# Side-chain changes in a minibinder against a DUF2750 protein

The target was a DUF2750 domain-containing protein from Micromonosporaceae.

Target sequence: MSQSGSQAAAFFQEISQKNTIWYVRDDQGSPAPETSSGARAMPYWSSQARAQRAADIWGAGLRPVSVSLEKWRSKDLADLAEEGYRVGIN

Starting binder: SSNSAFYRLLGMPVIPLPKLGSGSYLTQELKSAFLEYIVEEAIEEFLAGEYSEESERRIERLARSFIDFAKRNNPDGEEDADTLLRRFVEEVLQ

The two are predicted to dock like this:
């Protein structure tokens, strides 16, 4: 009873259908807190609603912002890797 | 610090993005394709309940293996990125 492949693909299916991935920010930038390993991670969400819920939990005046999936795939992931970041996905 | 609790509270997998370096064998398109593959595989493991610290170590080993493969098979950076990645998965990881 493995549904892991189809469930794992649902996140990417949603962002592919909408051509958009979401993060949160304020006027000073996008928070990327340290993980337990010490490395920072940039969090991303598959929908505005998910990003909004996360912003509400986090507080501090954060708001959801979108970026095109093409930019995220073709540029942002590589930039994050070069900076030593991890990626949070929800 | 309580920052790490944020990711745990949200149930958010946190996936390392290995540094791949630079060289003619490693075009921007290829880096992006490999990193997206890493993220996809990590999410699959997470949803299956199998993602762990060992998964992170595997990602680093996979990145090293991929770099070596690209050096051998794409020295001039002329191969199509999706084709080369598919070959890596089929020829090295099978």
């Amino acid at each position: 009873m493995s549904q892991s492949g189809s469930q794992a693909a649902a996140f990417f299916q949603e962002i592919s259908q909408k051509n958009t991935i979401w993060y949160v920010r304020d006027d000073q930038g996008s928070p990327a807190p340290e993980t337990s390993s010490g490395a920072r991670a940039m969090p991303y969400w598959s929908s505005q609603a998910r990003a909004q819920r996360a912003a509400d939990i986090w507080g501090a005046g954060l708001r959801p912002v979108s970026v095109s999936l093409e930019k995220w795939r073709s540029k942002d992931l590589a930039d994050l890797a070069e900076e030593g970041y991890r990626v949070g996905i929800n | 610090s309580s920052n790490s609790a944020f990711y745990r509270l949200l149930g958010m997998p946190v996936i390392p993005l290995p540094k791949l370096g630079s060289g003619s064998y490693l075009t921007q398109e290829l880096k992006s394709a490999f990193l997206e593959y890493i993220v996809e595989e990590a999410i699959e493991e997470f949803l299956a309940g199998e993602y762990s610290e060992e998964s992170e170590r595997r990602i680093e080993r996979l990145a090293r293996s991929f770099i070596d493969f690209a050096k051998r098979n794409n020295p001039d950076g002329e191969e199509d990125a999706d084709t080369l990645l598919r070959r890596f998965v089929e020829e090295v990881l099978q």

All structures and binding effects described here were predicted by computation, and none was measured.

## Variant 1

The starting design, our first reference, received Y to L at position 7, K to A at 31 and L to W at 35. In helix 1, Y7 lay against target P33, T35 and A41, hydrogen-bonding to the P33 and A41 backbone. In helix 2, K31 grazed target E82, and L35 met L77, A78 and A81.

Against the target, this variant was predicted to perform far worse than the reference. L7 kept only P33, without hydrogen bonds, A31 lost contact, and W35 retained leucine's partners. Lost anchoring or tryptophan's bulk may have hurt, but the effects could not be separated.

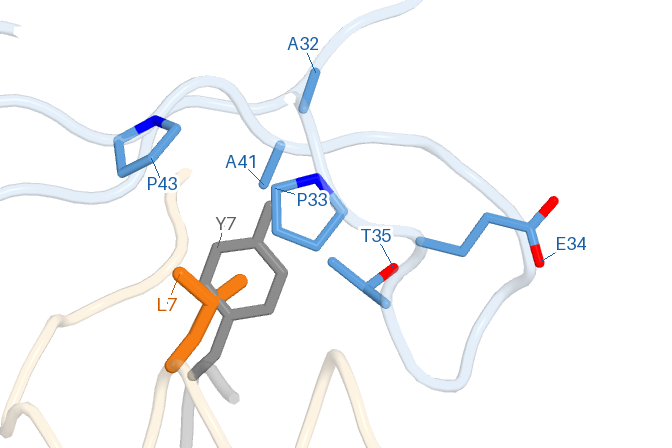
Y to L at position 7 near target P33, T35 and A41, with the old side chain gray, the new one orange and target residues blue. The close-ups each come from a single predicted structure, whose polar contacts are dashed; only those that persist from model to model count as bonds in the text.

## Variant 2

This variant combined E to F at position 36, I to V at 43 and L to I at 84. In helix 2, E36 formed a salt bridge with target R73, and I43 touched A8, F12 and I89. L84, in helix 4, had no lasting contact.

It was modelled as a stronger binder and became the reference, with all three changes kept. F36 reached target F12, W72, R73 and L77, while V43 kept the same partners and I84 gained none. Covering that largely hydrophobic patch plausibly outweighed the lost salt bridge, although the change was not isolated.

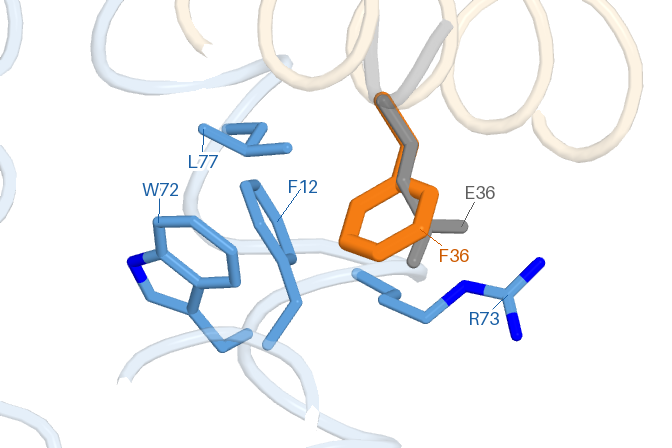
E to F at position 36, with target F12, W72, R73 and L77.

## Variant 3

Next came Y to F at position 7, L to Q at 10 and L to D at 17. Y7 hydrogen-bonded to target P33 and A41, and the L10 backbone to N90. L17, in the loop after helix 1, nestled among target L77, L80, A81 and V87.

Interaction was predicted to be strongly disfavoured. No reliable pose emerged, so the new contacts were unknown. A carboxylate in L17's hydrophobic site was a reasonable suspect.

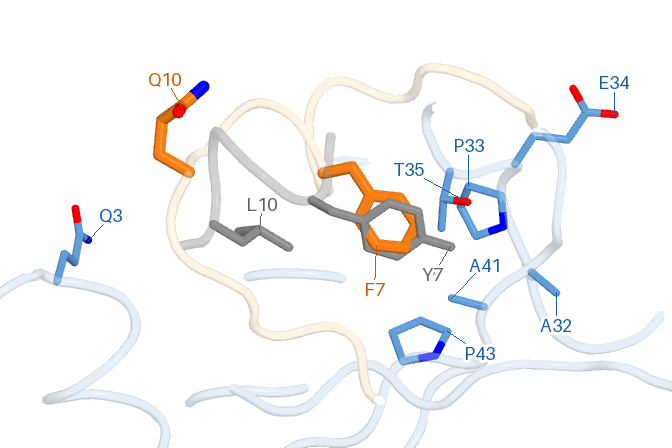
Y to F at position 7 and L to Q at 10, with target Q3, P33, T35 and A41.

## Variant 4

The single change was P to V at position 16, where the loop rested against target R86.

In the prediction, it looked like neither a better nor a worse binder, and proline stayed. Valine also touched R86, suggesting that this contact did not need proline's ring.

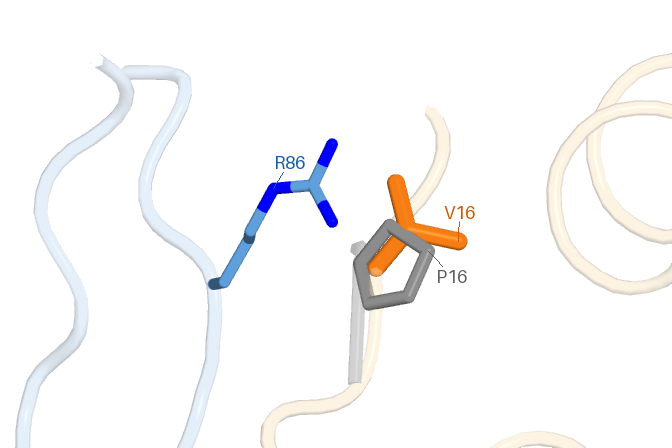
P to V at position 16, beside target R86.

## Variant 5

F to G at position 46 removed a ring from the loop after helix 2. F46 had no persistent contact with the target.

Predicted affinity rose, and this variant became the reference. G46 made no steady contact either. Elsewhere, binder V14 exchanged target T35 for A41, binder V39 gained F12, and binder L47 lost A8. Glycine may have let the binder settle differently, but the contacts gave no direct explanation.

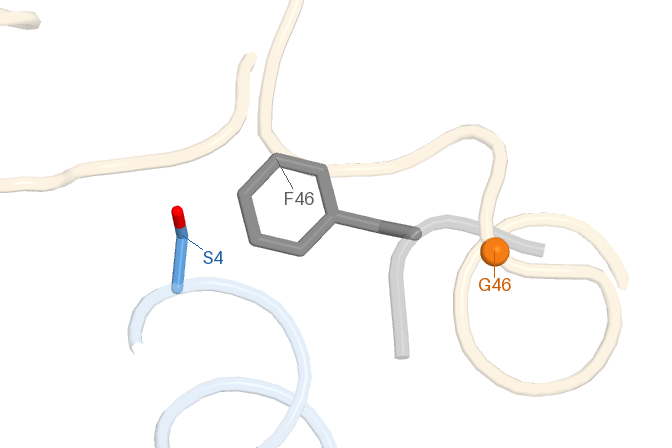
F to G at position 46, with target S4.

## Variant 6

Y to F at position 7, now alone, removed the hydroxyl that bonded to the backbone of target P33 and A41.

The variant was computed to perform on par with the reference and was not kept. F7 touched target P33, T35, A41 and additionally P43. The hydrogen bonds thus seemed dispensable, which shifted suspicion in variant 3 toward the other two changes.

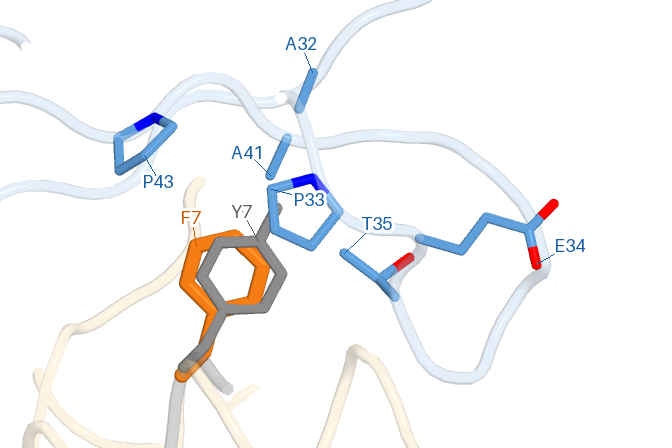
Y to F at position 7, with target P33, T35, A41 and P43.

## Variant 7

L to F at position 10 enlarged a helix 1 residue that now leaned on target A54 and I57.

Predicted binding was about the same, so the reference stood. F10 had the same partners. Binder E50 gained hydrogen bonds to target S36, while binder V14 and P16 lost A41 and R86 respectively, so gains and losses may have cancelled.

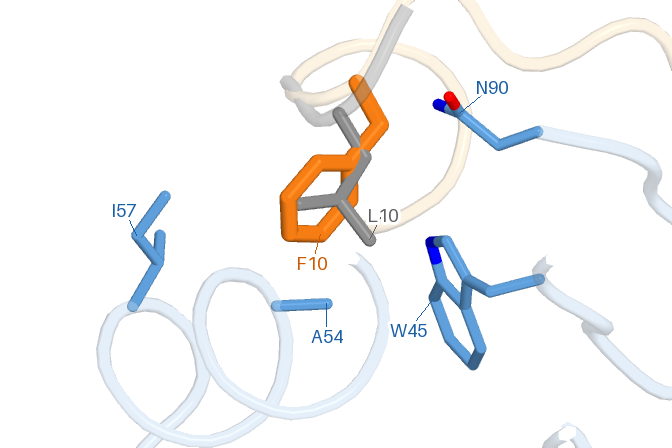
L to F at position 10, near target A54 and I57.

## Variant 8

Y to L at position 7 returned, with E to K at 40 and V to W at 43. Y7 had contacted target P33, T35 and A41. In helix 2, E40 and V43 both touched target F12, and V43 also met A8.

Interaction was expected to be essentially unaffected, and the reference remained. L7 kept only P33, K40 still met F12, and W43 had no stable partner. Binder P13 gained target Q7, and binder Y51 hydrogen-bonded to S37, perhaps compensating. Leucine at 7 was therefore tolerable in this setting, a caution against blaming it alone for variant 1.

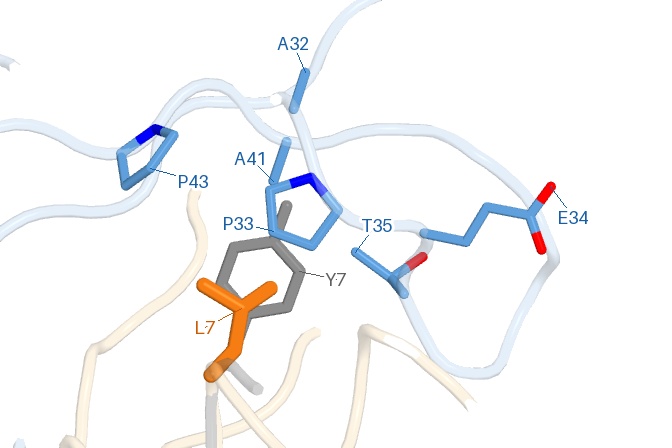
Y to L at position 7, with target P33, T35 and A41.

## Variant 9

F to A at position 36 removed the ring lying against target F12, W72, R73 and L77.

This looked like a worse binder than the reference in the model. Of those partners, A36 reached only R73. As a lone change, it supported the idea that covering this hydrophobic patch mattered.

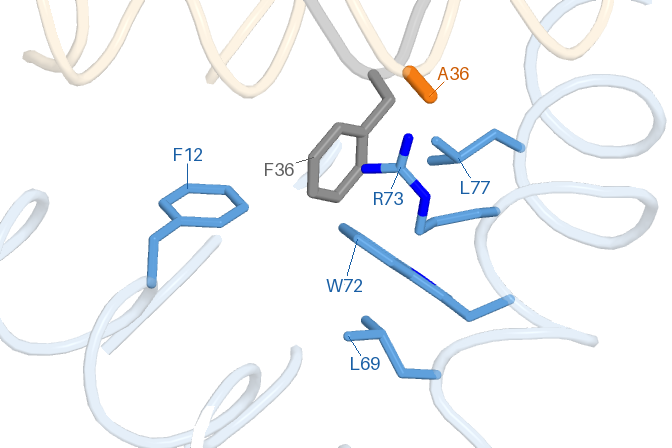
F to A at position 36, facing target F12, W72, R73 and L77.

## Variant 10

M to K at position 12 altered a loop residue tucked among target P43, W45, G88, I89 and N90.

Computed affinity sank below that of the reference. K12 retained only I89 and N90. Lysine is similarly long and flexible, but its charge probably suited the nonpolar surface of P43 and W45 poorly.

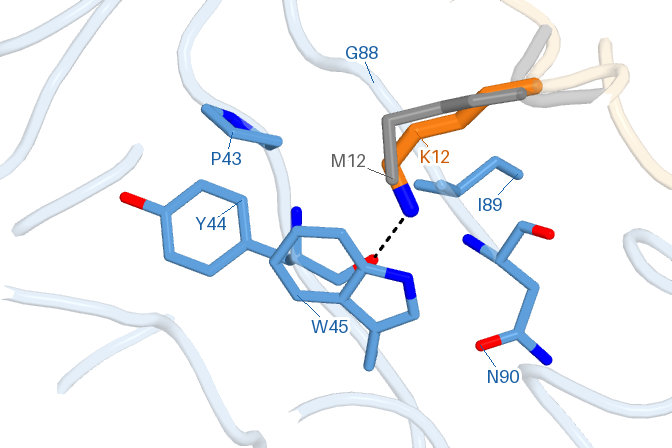
M to K at position 12, with target P43, W45, I89 and N90.

## Variant 11

The changes were F to H at position 6, V to E at 14 and L to E at 17. On the target, F6 had touched W58, V14 had met A41 and R86, and L17 had contacted L80, A81 and V87.

The variant was predicted to perform far worse than the reference. It adopted a different pose, with H6 and E17 disengaged and E14 hydrogen-bonded to target S37. Making three hydrophobic contacts polar probably undermined the original arrangement, though no single change could be blamed.

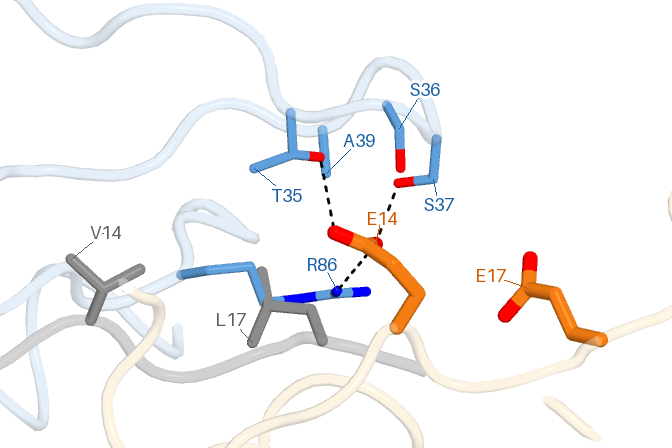
V to E at position 14 and L to E at 17, with the old binder laid onto the new pose near target T35, S37 and R86.

## Variant 12

This variant carried M to H at position 12, I to L at 15 and F to D at 36. M12 had occupied the site by target P43 and W45, I15 paired its backbone with target V87, and F36 covered the patch around target W72.

It was modelled as a much weaker binder than the reference. H12 contacted only target N90, and D36 had just a salt bridge to R73. L15 preserved the backbone bond and touched V87 and I89. The likeliest cost was losing two hydrophobic anchors together.

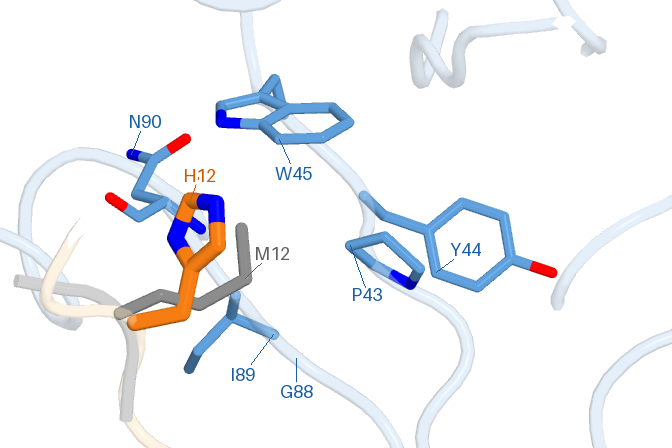
M to H at position 12, with target P43, W45 and N90.

## Variant 13

F to W at position 6 enlarged the helix 1 ring that touched target W58.

Interaction was predicted to be largely unaffected, and phenylalanine was retained. W6 added target P33, P43 and W45, and binder E50 gained hydrogen bonds to target S36. There appeared to be room for a larger ring, but the extra contacts brought no clear benefit.

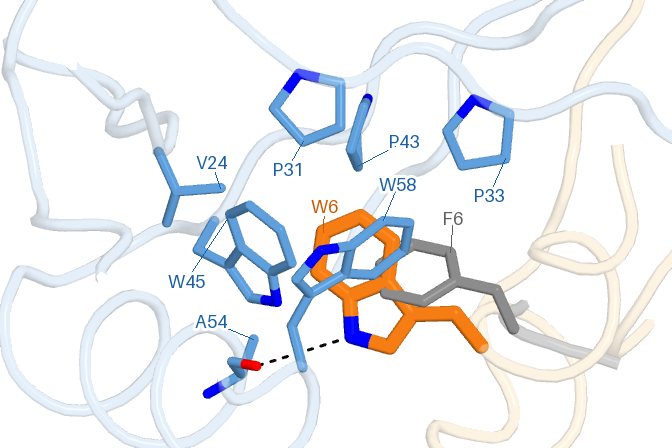
F to W at position 6, among target P33, P43, W45 and W58.

## Variant 14

G to F at position 49 changed a residue in the loop after helix 2 that had no regular target contact.

The modelled variant looked like a worse binder than the reference. F49 found no partner, while binder V14 lost target A41 and binder P16 lost R86. Those losses also occurred in neutral variants, so they explained little. The loop may have depended on glycine's backbone freedom.

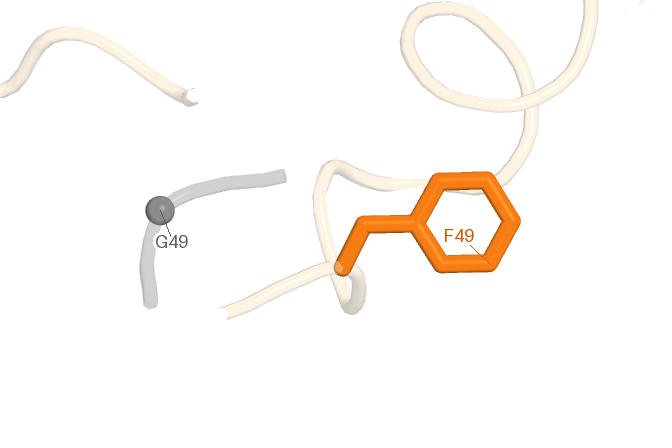
G to F at position 49, with the old binder laid onto the new pose.

## Variant 15

Y to W at position 7 came with K to N at 19 and F to P at 36. Y7 had bonded to target P33 and A41, loop residue K19 brushed target A81, E82 and G84, and F36 met target F12, W72, R73 and L77.

Predicted affinity fell far below that of the reference. W7 stayed in its site, bonding to the backbone of target P33 and E34, while N19 lost contact and P36 gave up F12 and W72. Proline was the leading suspect, since it removed the aromatic ring and could also distort helix 2.

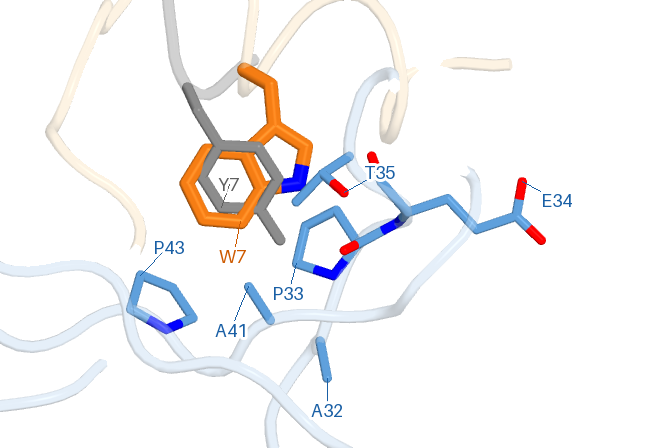
Y to W at position 7, with target P33, E34, T35 and A41.

## Variant 16

Here the changes were N to H at position 3, S to Y at 4 and I to L at 15. In helix 1, N3 skimmed target E34 and S4 touched S36. I15 shared a backbone hydrogen bond with target V87.

The variant was computed to perform worse than the reference. H3 met target P33, Y4 touched T35 and S36, and L15 kept its backbone bond. These contacts did not account for the decline.

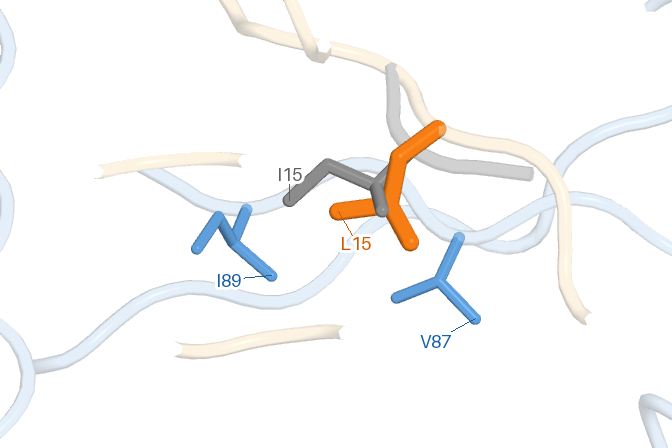
I to L at position 15, beside target V87 and I89.

## Variant 17

This variant combined Q to V at position 28, F to Y at 36 and E to A at 56. Q28, in helix 2, hydrogen-bonded to the backbone of target S74, and F36 covered the W72 patch. E56, in helix 3, formed a salt bridge with target R86.

It was predicted to be a weaker binder than the reference. Y36 kept all of phenylalanine's partners, but V28 only grazed S74 and A56 lost contact. The missing polar interactions may have been responsible, although a cost from tyrosine's hydroxyl could not be excluded.

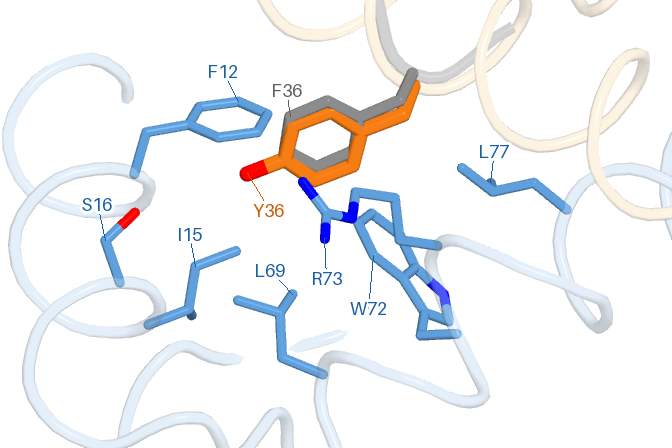
F to Y at position 36, with target F12, W72, R73 and L77.

## The best design and what the target wanted

Variant 5 was best overall, with a confidently modelled interface and far better predicted binding than the start. It carried E to F at position 36, I to V at 43, F to G at 46 and L to I at 84.

Final binder: SSNSAFYRLLGMPVIPLPKLGSGSYLTQELKSAFLFYIVEEAVEEGLAGEYSEESERRIERLARSFIDFAKRNNPDGEEDADTILRRFVEEVLQ

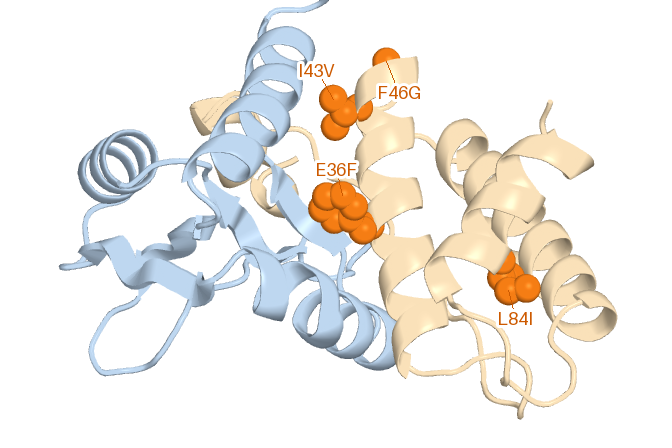
The final complex, with the target pale blue, the binder pale orange and side chains that differ from the start as orange spheres.

The predictions most clearly favoured two hydrophobic anchors: phenylalanine at binder position 36, against target F12, W72 and L77, and methionine at 12, against target P43 and W45. Combined changes also argued for nonpolar residues at binder 14 and 17, and for keeping L35, Q28 and the E56 salt bridge to target R86. The backbone of binder P13 and I15 paired with target I89 and V87. Outside the contact surface, glycine was preferred to phenylalanine at binder 46 and 49.

The models tolerated binder W6, F7, F10 and V16 individually, without clear gain. They disfavoured charges at the hydrophobic anchors, loss of the aromatic ring at 36, and combinations that put an acid at 17. Extra contacts alone did not ensure better predicted binding.